Side-Chain Replacements in a Minibinder Against CapF

The target is a bacterial capsular polysaccharide assembling protein CapF C-terminal domain-containing protein.

Target sequence: MRVKVEKVVVHADARGRVFEPLAGAELGRFRNVHAVLTEPGAVRGNHYHERGTEVLAVEGPMQVRVREEGVVRDYEVPTGEVWRFTFPPGVAHAMKNVGSQAAWMVGFNTEEHDRAAPDVRPARLLEPDEAPSPGQSEESGNR

Starting binder, 65 residues: MKLLSAKPEGNILRSSYDFKIGDLILPLEIINPMKKVEGLTIEEIRQEHVEQMKKLFPSFADDIK

In silico complex, binder last:
């Protein structure tokens, strides 16, 4: 599989948890950033990108499921850790908050974000704990 | 960070920014559960986003306002 998984250094200080998902030199590859505060039991993703690569830093505890060329893999980001996933084009991915507190994920995309013509196609991999509301997992183009 | 829009969409708020970081300006979206931002003014929400982005980009914290 072409998915890359890396651990990110996390510092805890008076401000809380601090982690830098990308080095400054890497930022020029990307065209947009999104940061999502995800509630327990909620799912993000359930899609793949047609043209772009996404680098996604994920704060645990988070289940991450990927599918590439028919092969499904599950990753469990532990509580207290941040893992960074690289999703090339064609790799379906979904992320579910399996903890008891809201958690951040921060994504960087190589393609411009266009809400009228998003670079995503639906791929159901994970289900939320509760029926989705508008603006959650129903949006197949969610990052 | 220049706020471009803040749009409620069901149980989330989707906020869009021009995000200046180093010599780059990147489109940034921040998505919060609506219940986490209820009762806050737009400027209070923006300030919370500023503080969160300082944590995620500590090398650029002095530039994030």
């Amino acid at each position: 599989m072409r998915v890359k998984v890396e651990k990110v250094v996390v510092h805890a200080d008076a401000r809380g948890r601090v982690f830098e998902p990308l080095a400054g030199a890497e930022l020029g590859r990307f065209r947009n950033v999104h940061a999502v505060l995800t509630e327990p039991g909620a799912v993000r993703g359930n899609h793949y990108h047609e043209r772009g690569t996404e680098v996604l830093a994920v704060e645990g505890p988070m289940q991450v499921r990927v599918r590439e060329e028919g092969v499904v893999r599950d990753y469990e980001v532990p509580t207290g850790e941040v893992w960074r996933f690289t999703f090339p084009p064609g790799v379906a991915h979904a992320m579910k908050n399996v903890g008891s507190q809201a958690a951040w994920m921060v994504g960087f995309n190589t393609e411009e974000h266009d809400r009228a013509a998003p670079d995503v196609r639906p791929a159901r991999l994970l289900e939320p704990d509760e029926a989705p509301s508008p603006g959650q997992s129903e949006e197949s183009g969610n990052r | 960070m220049k706020l471009l829009s803040a749009k409620p969409e069901g149980n989330i708020l989707r906020s869009s920014y021009d995000f200046k970081i180093g010599d780059l300006i990147l489109p940034l979206e921040i998505i919060n559960p609506m219940k986490k931002v209820e009762g806050l003014t737009i400027e209070e929400i923006r300030q919370e986003h500023v503080e969160q982005m300082k944590k995620l980009f500590p090398s650029f914290a002095d530039d994030i306002k």

All structures and binding effects described here are computed predictions, not laboratory measurements.

Trial 1. Relative to the starting design, the pair N11L and K55Q is predicted to disfavor complex formation. In a binder loop, Asn11 hydrogen-bonds to target Gln136, whereas leucine finds no steady partner. On the binder helix, Lys55 lies against target Arg15 and Val18 and hydrogen-bonds to the Arg15 backbone, while the shorter glutamine only grazes them. Either loss could contribute, and neither replacement is kept.

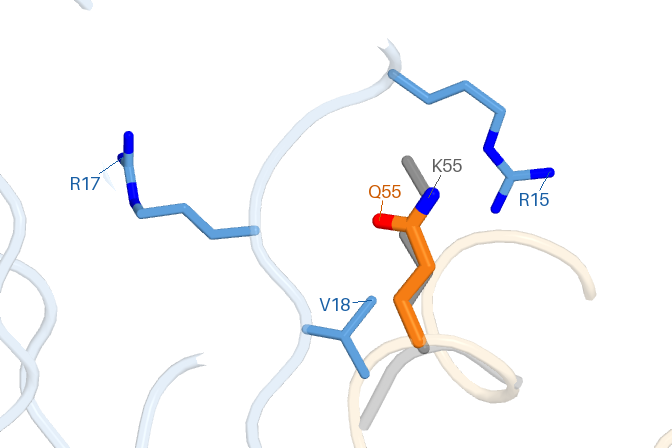
K55Q near target Arg15, Arg17 and Val18, with the old side chain gray, the new one orange and target residues blue. In every panel, a dashed line is a polar contact in that particular model; the text follows the consensus of the predictions, so the two can differ.

Trial 2. The I21R and F60Y variant, set against the starting design, is a much weaker binder in the model. Binder Ile21, in the second strand, and Phe60, in a loop, both rest on target Leu27. Arginine still reaches it, but tyrosine touches only target Gly24. Adding polar groups around a leucine plausibly spoils a hydrophobic patch, and both replacements are dropped.

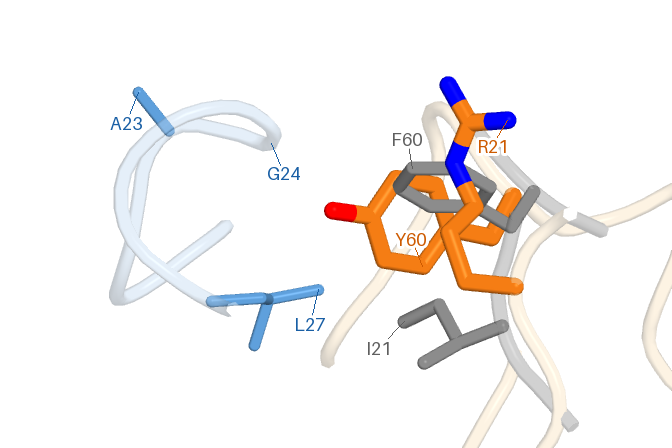
F60Y and I21R beside target Ala23, Gly24 and Leu27.

Trial 3. Bearing L26F and N32W, the binder is predicted to bind far less strongly, and no reliable complex emerges. Both positions lie in its third strand, where Leu26 meets target Arg31 and Val33, and Asn32 brushes target Leu37 and Trp104. Aromatic rings may crowd this strand, but the two effects cannot be separated. The starting design stays.

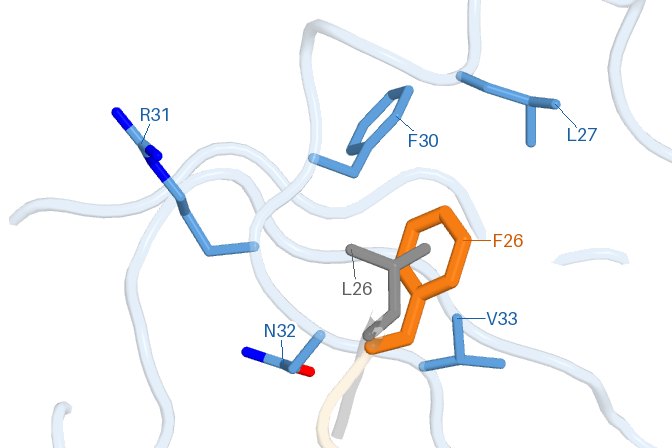
L26F among target Leu27, Phe30, Arg31, Asn32 and Val33.

Trial 4. After R14K and K54Y, the binder is expected to hold the target much more loosely than the starting design does. In the binder's second strand, lysine removes the close approach of Arg14 to the like-charged target Arg115. On the helix, Tyr54 reaches target Arg15 where Lys54 had no steady contact, but binder Lys55 loses its hydrogen bond there. These shifts hardly explain so large a decline. Both replacements are discarded.

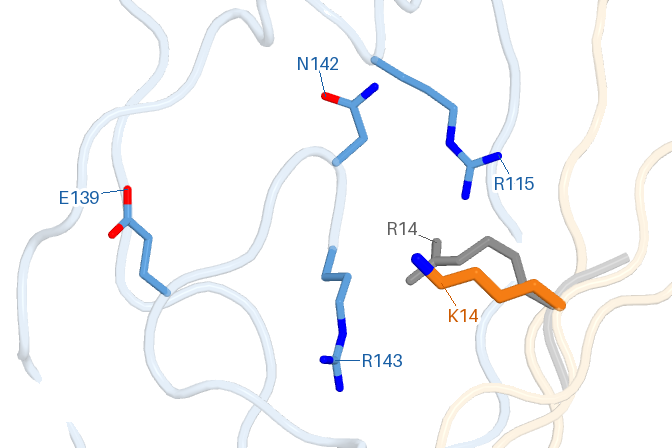
R14K with target Arg115, Glu139, Asn142 and Arg143.

Trial 5. Consider S16K with S59E, which together improve predicted binding. Position 16, in the binder's second strand, has no steady target contact before or after. In the binder loop, Ser59 hydrogen-bonds to target Glu20, whereas Glu59 merely skims target Gly24. Binder Leu56 gains contact with target Pro21, while binder Pro58 leaves target Val18. The contacts offer no clear explanation, and neither replacement can be credited alone. Both carry forward as the best design so far.

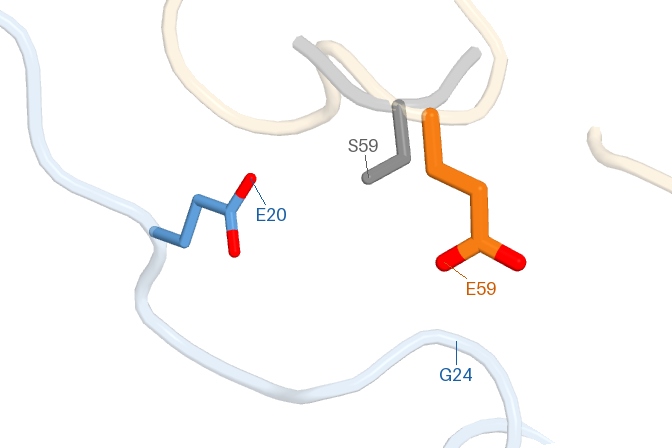
S59E near target Glu20 and Gly24.

Trial 6. Relative to the best design so far, the pair P27A and I30T strongly disfavors complex formation in the model, which finds no dependable arrangement. In the binder's third strand, Pro27 touches target Asn32 and forms a backbone hydrogen bond with target Val33, while Ile30 rests on target Trp104. Losing proline's rigidity or isoleucine's hydrophobic surface could loosen this strand pairing. Neither replacement is retained.

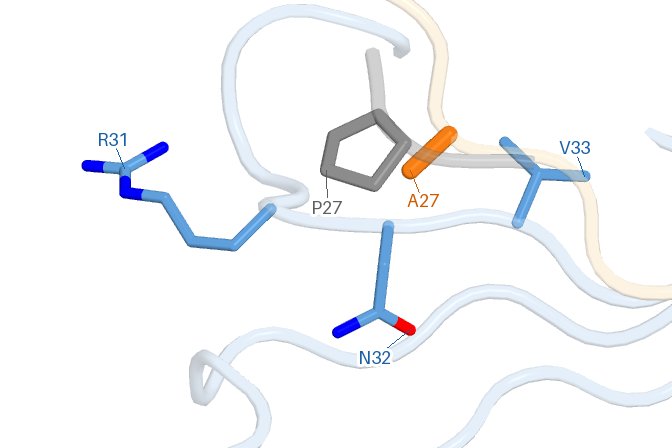
P27A, overlaid on the earlier design's pose, with target Arg31, Asn32 and Val33.

Trial 7. The L28F and P33H variant is predicted to be a far weaker binder than the best design so far, with no trustworthy placement on the target. Along the same binder strand, Leu28 contacts target Val33, and Pro33 contacts target Leu37 and Glu39. Larger rings may fit poorly at either site, so compact side chains could matter here. Both replacements are set aside.

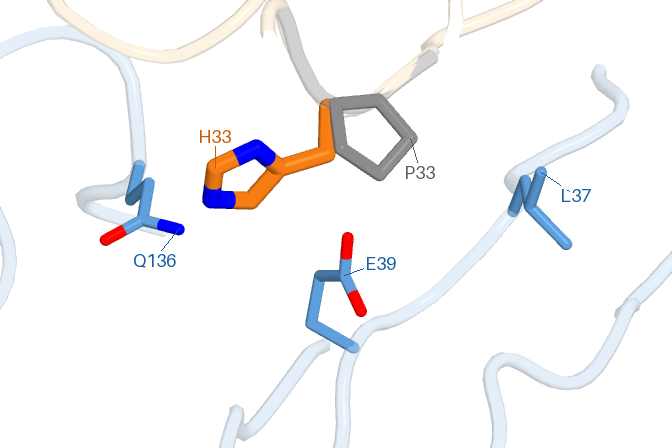
P33H, overlaid on the earlier design's pose, with target Leu37, Glu39 and Gln136.

Trial 8. Bearing I12V and I21D, the binder is expected to bind much less strongly, and its position becomes uncertain. In its second strand, Ile12 touches target Gly135 and Ile21 touches target Leu27. Valine removes just one carbon, whereas aspartate puts a charge at a hydrophobic contact. That makes I21D the likelier cause, consistent with trial 2, though neither trial isolates position 21. The pair is dropped.

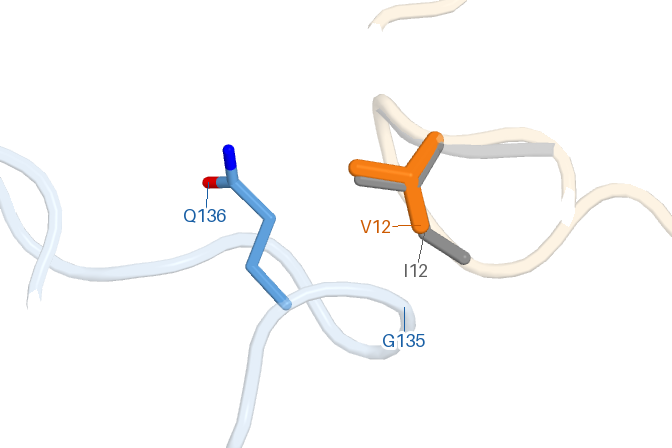
I12V, overlaid on the earlier design's pose, with target Gly135 and Gln136.

Trial 9. After N11Y and L28Y, the modelled binder holds on far more loosely than the best design so far, and it docks differently. Binder Asn11 contacts target Ser133 and Gln136, but Tyr11 hydrogen-bonds to the target backbone from Val5 to Lys7. Binder Tyr28 abandons target Val33 and hydrogen-bonds to target Arg65 and Asp74. As in trial 7, a ring at position 28 may be incompatible with the original strand pairing. Neither replacement is kept.

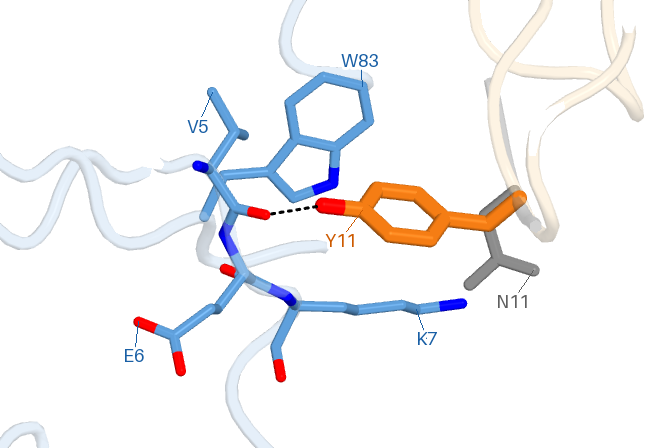
N11Y, with the old binder overlaid on the new pose, near target Val5, Glu6, Lys7 and Trp83.

Trial 10. Consider Q52S with I64F, which greatly worsen predicted binding. On the binder helix, both Gln52 and serine touch target Trp104, while position 64, near the binder's end, has no steady target contact in either form. Binder Leu56 loses target Pro21, although other contacts appear. Serine probably covers less of the tryptophan, but the size of the decline is unexplained. Both replacements are discarded.

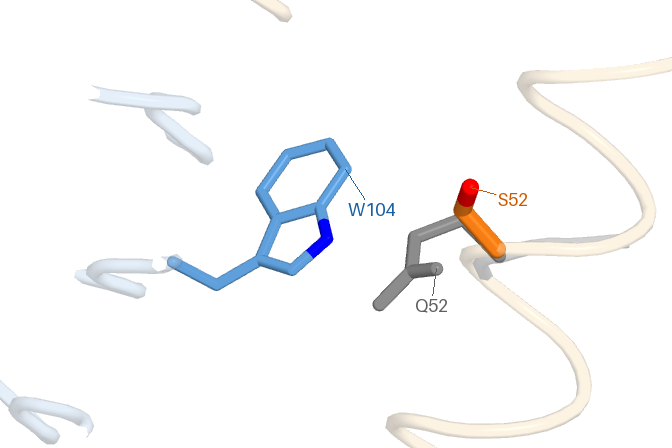
Q52S beside target Trp104.

Trial 11. Relative to the best design so far, the pair L24A and L28M is computed to disfavor complex formation markedly. In the binder's third strand, Met28 preserves the contact of Leu28 with target Val33, but Ala24 no longer reaches target Leu27. Uncovering that leucine is a plausible cost, although the flexible methionine may also fit less well. Neither replacement carries forward.

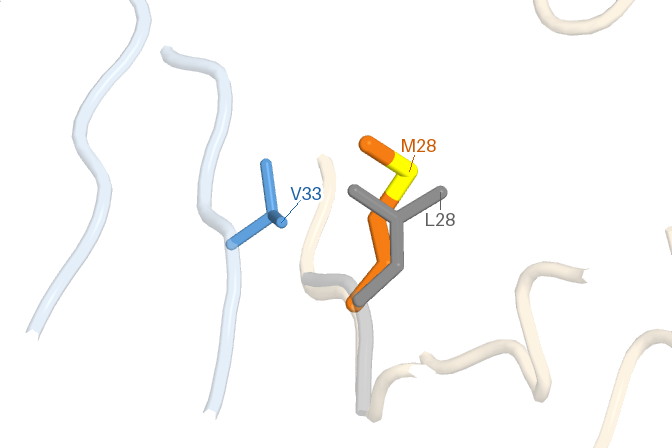
L28M beside target Val33.

Trial 12. The N32V variant, set against the best design so far, is a much weaker predicted binder and yields no reliable complex. Binder Asn32 only brushes target Leu37 and Trp104, so its contacts do not explain this. Since tryptophan here also accompanies a large loss in trial 3, the small polar asparagine may support the strand's local shape. It stays.

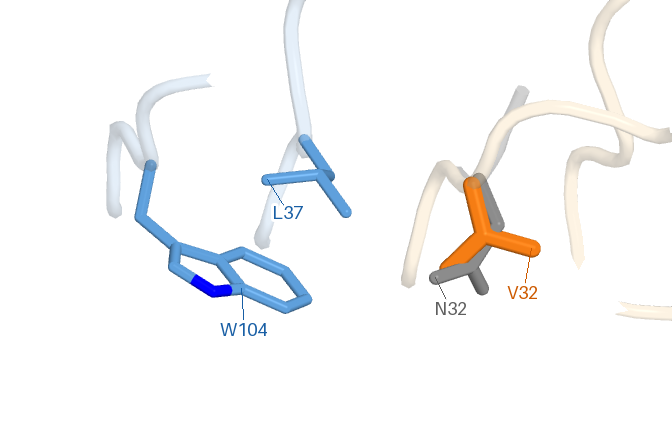
N32V, overlaid on the earlier design's pose, with target Leu37 and Trp104.

Trial 13. Bearing E29D, the binder is predicted to bind with essentially unchanged strength. Both Glu29 and Asp29, in its third strand, make backbone hydrogen bonds with target Val33 and Ala35. These bonds do not depend on side-chain length, which probably explains the tolerance. Glutamate is retained.

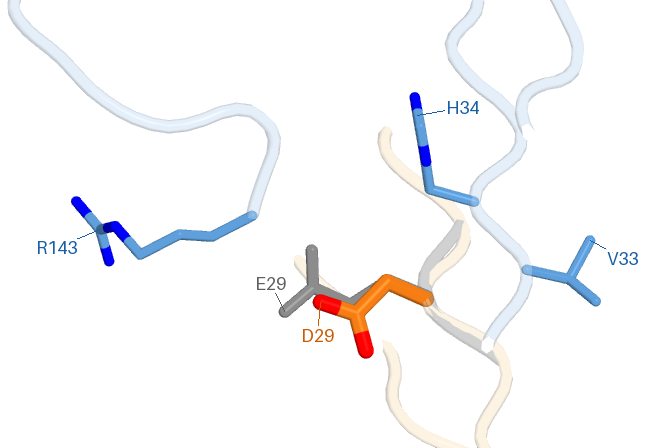
E29D near target Val33, His34 and Arg143.

Trial 14. After N11H, the binder is expected to hold on about as tightly as the best design so far. Binder Asn11 hydrogen-bonds to target Ser133 and touches target Gln136, whereas histidine makes no steady contact. These loop interactions therefore seem dispensable, which suggests that the partner replacements matter more in trials 1 and 9. Asparagine remains.

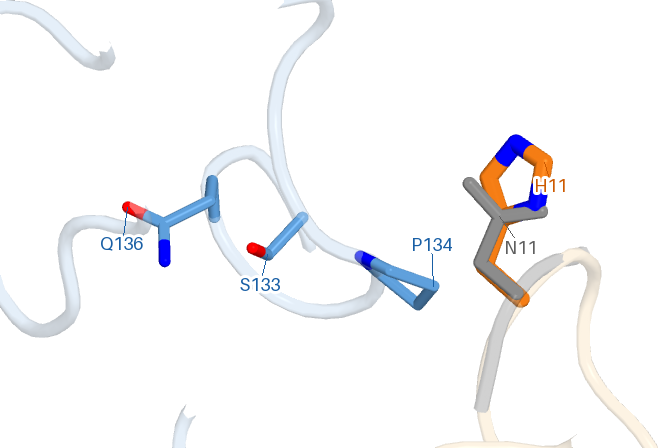
N11H near target Ser133, Pro134 and Gln136.

Trial 15. Consider L56F, which improves predicted binding. On the binder helix, Leu56 sits against target Phe19, Pro21 and Val106. Phenylalanine keeps all three contacts and adds target Trp104, so its ring appears to fill this hydrophobic hollow more completely. The gain comes even though binder Lys55 loses its hydrogen bond to target Arg15. L56F joins the best design so far.

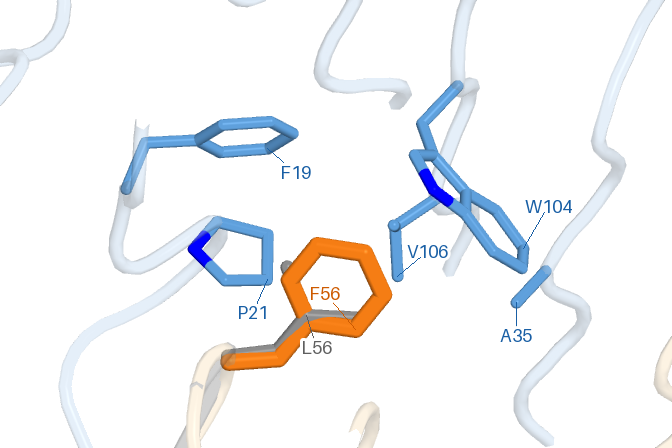
L56F among target Phe19, Pro21, Ala35, Trp104 and Val106.

Trial 16. Relative to the best design so far, F56W is predicted to disfavor complex formation. Binder Trp56 keeps the contacts of Phe56 and also reaches target Ala35, yet the extra contact does not help. The hollow may have room for more than leucine but not comfortably for tryptophan's double ring. Phenylalanine stays.

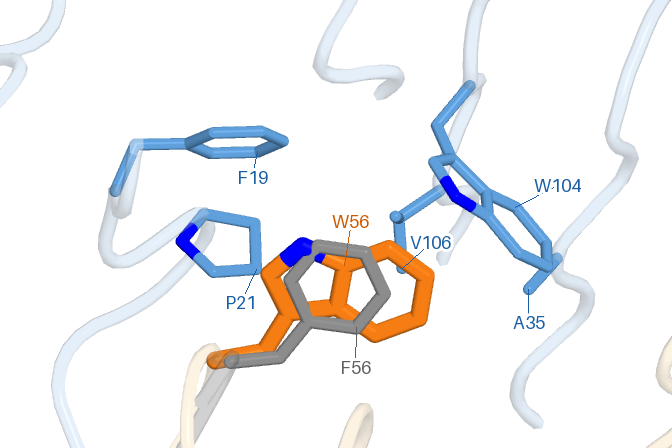
F56W among target Phe19, Pro21, Ala35, Trp104 and Val106.

The best design overall carries S16K, L56F and S59E. It is predicted to bind far better than the start, with a confidently modelled interface.

Final binder: MKLLSAKPEGNILRSKYDFKIGDLILPLEIINPMKKVEGLTIEEIRQEHVEQMKKFFPEFADDIK

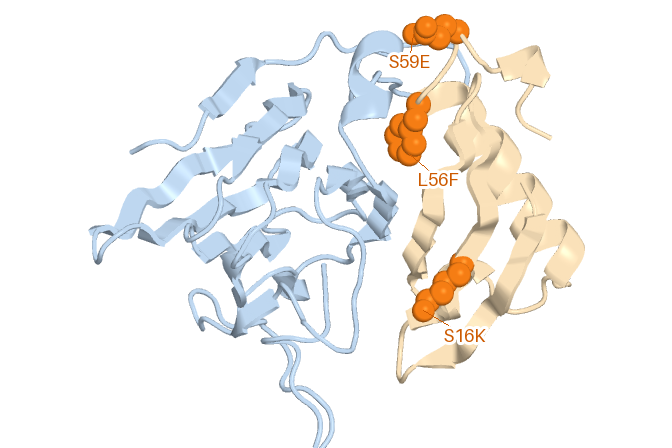
The final complex, with the target pale blue, the binder pale orange and side chains that differ from the start as orange spheres.

The predictions favor a binder strand that pairs, through the backbone of positions 27, 29 and 31, with target Val33, Ala35 and Leu37. Along it they favor keeping Leu26, Pro27, Leu28, Ile30 and Pro33, though these were changed only in paired replacements, and Asn32, which matters by itself. Position 29 accepts either acidic residue, and position 11 accepts histidine without a contact.

Beside the strand, the modelled target prefers hydrophobic cover. Phenylalanine is the best side chain tried at binder position 56, against target Phe19, Pro21, Trp104 and Val106, while binder Ile21, Leu24 and Phe60 surround target Leu27. The predictions also favor keeping binder Gln52 and Lys55, and Lys16 together with Glu59. They argue against aromatic bulk along the paired strand, valine at 32, tryptophan at 56, and polar or shortened side chains around target Leu27.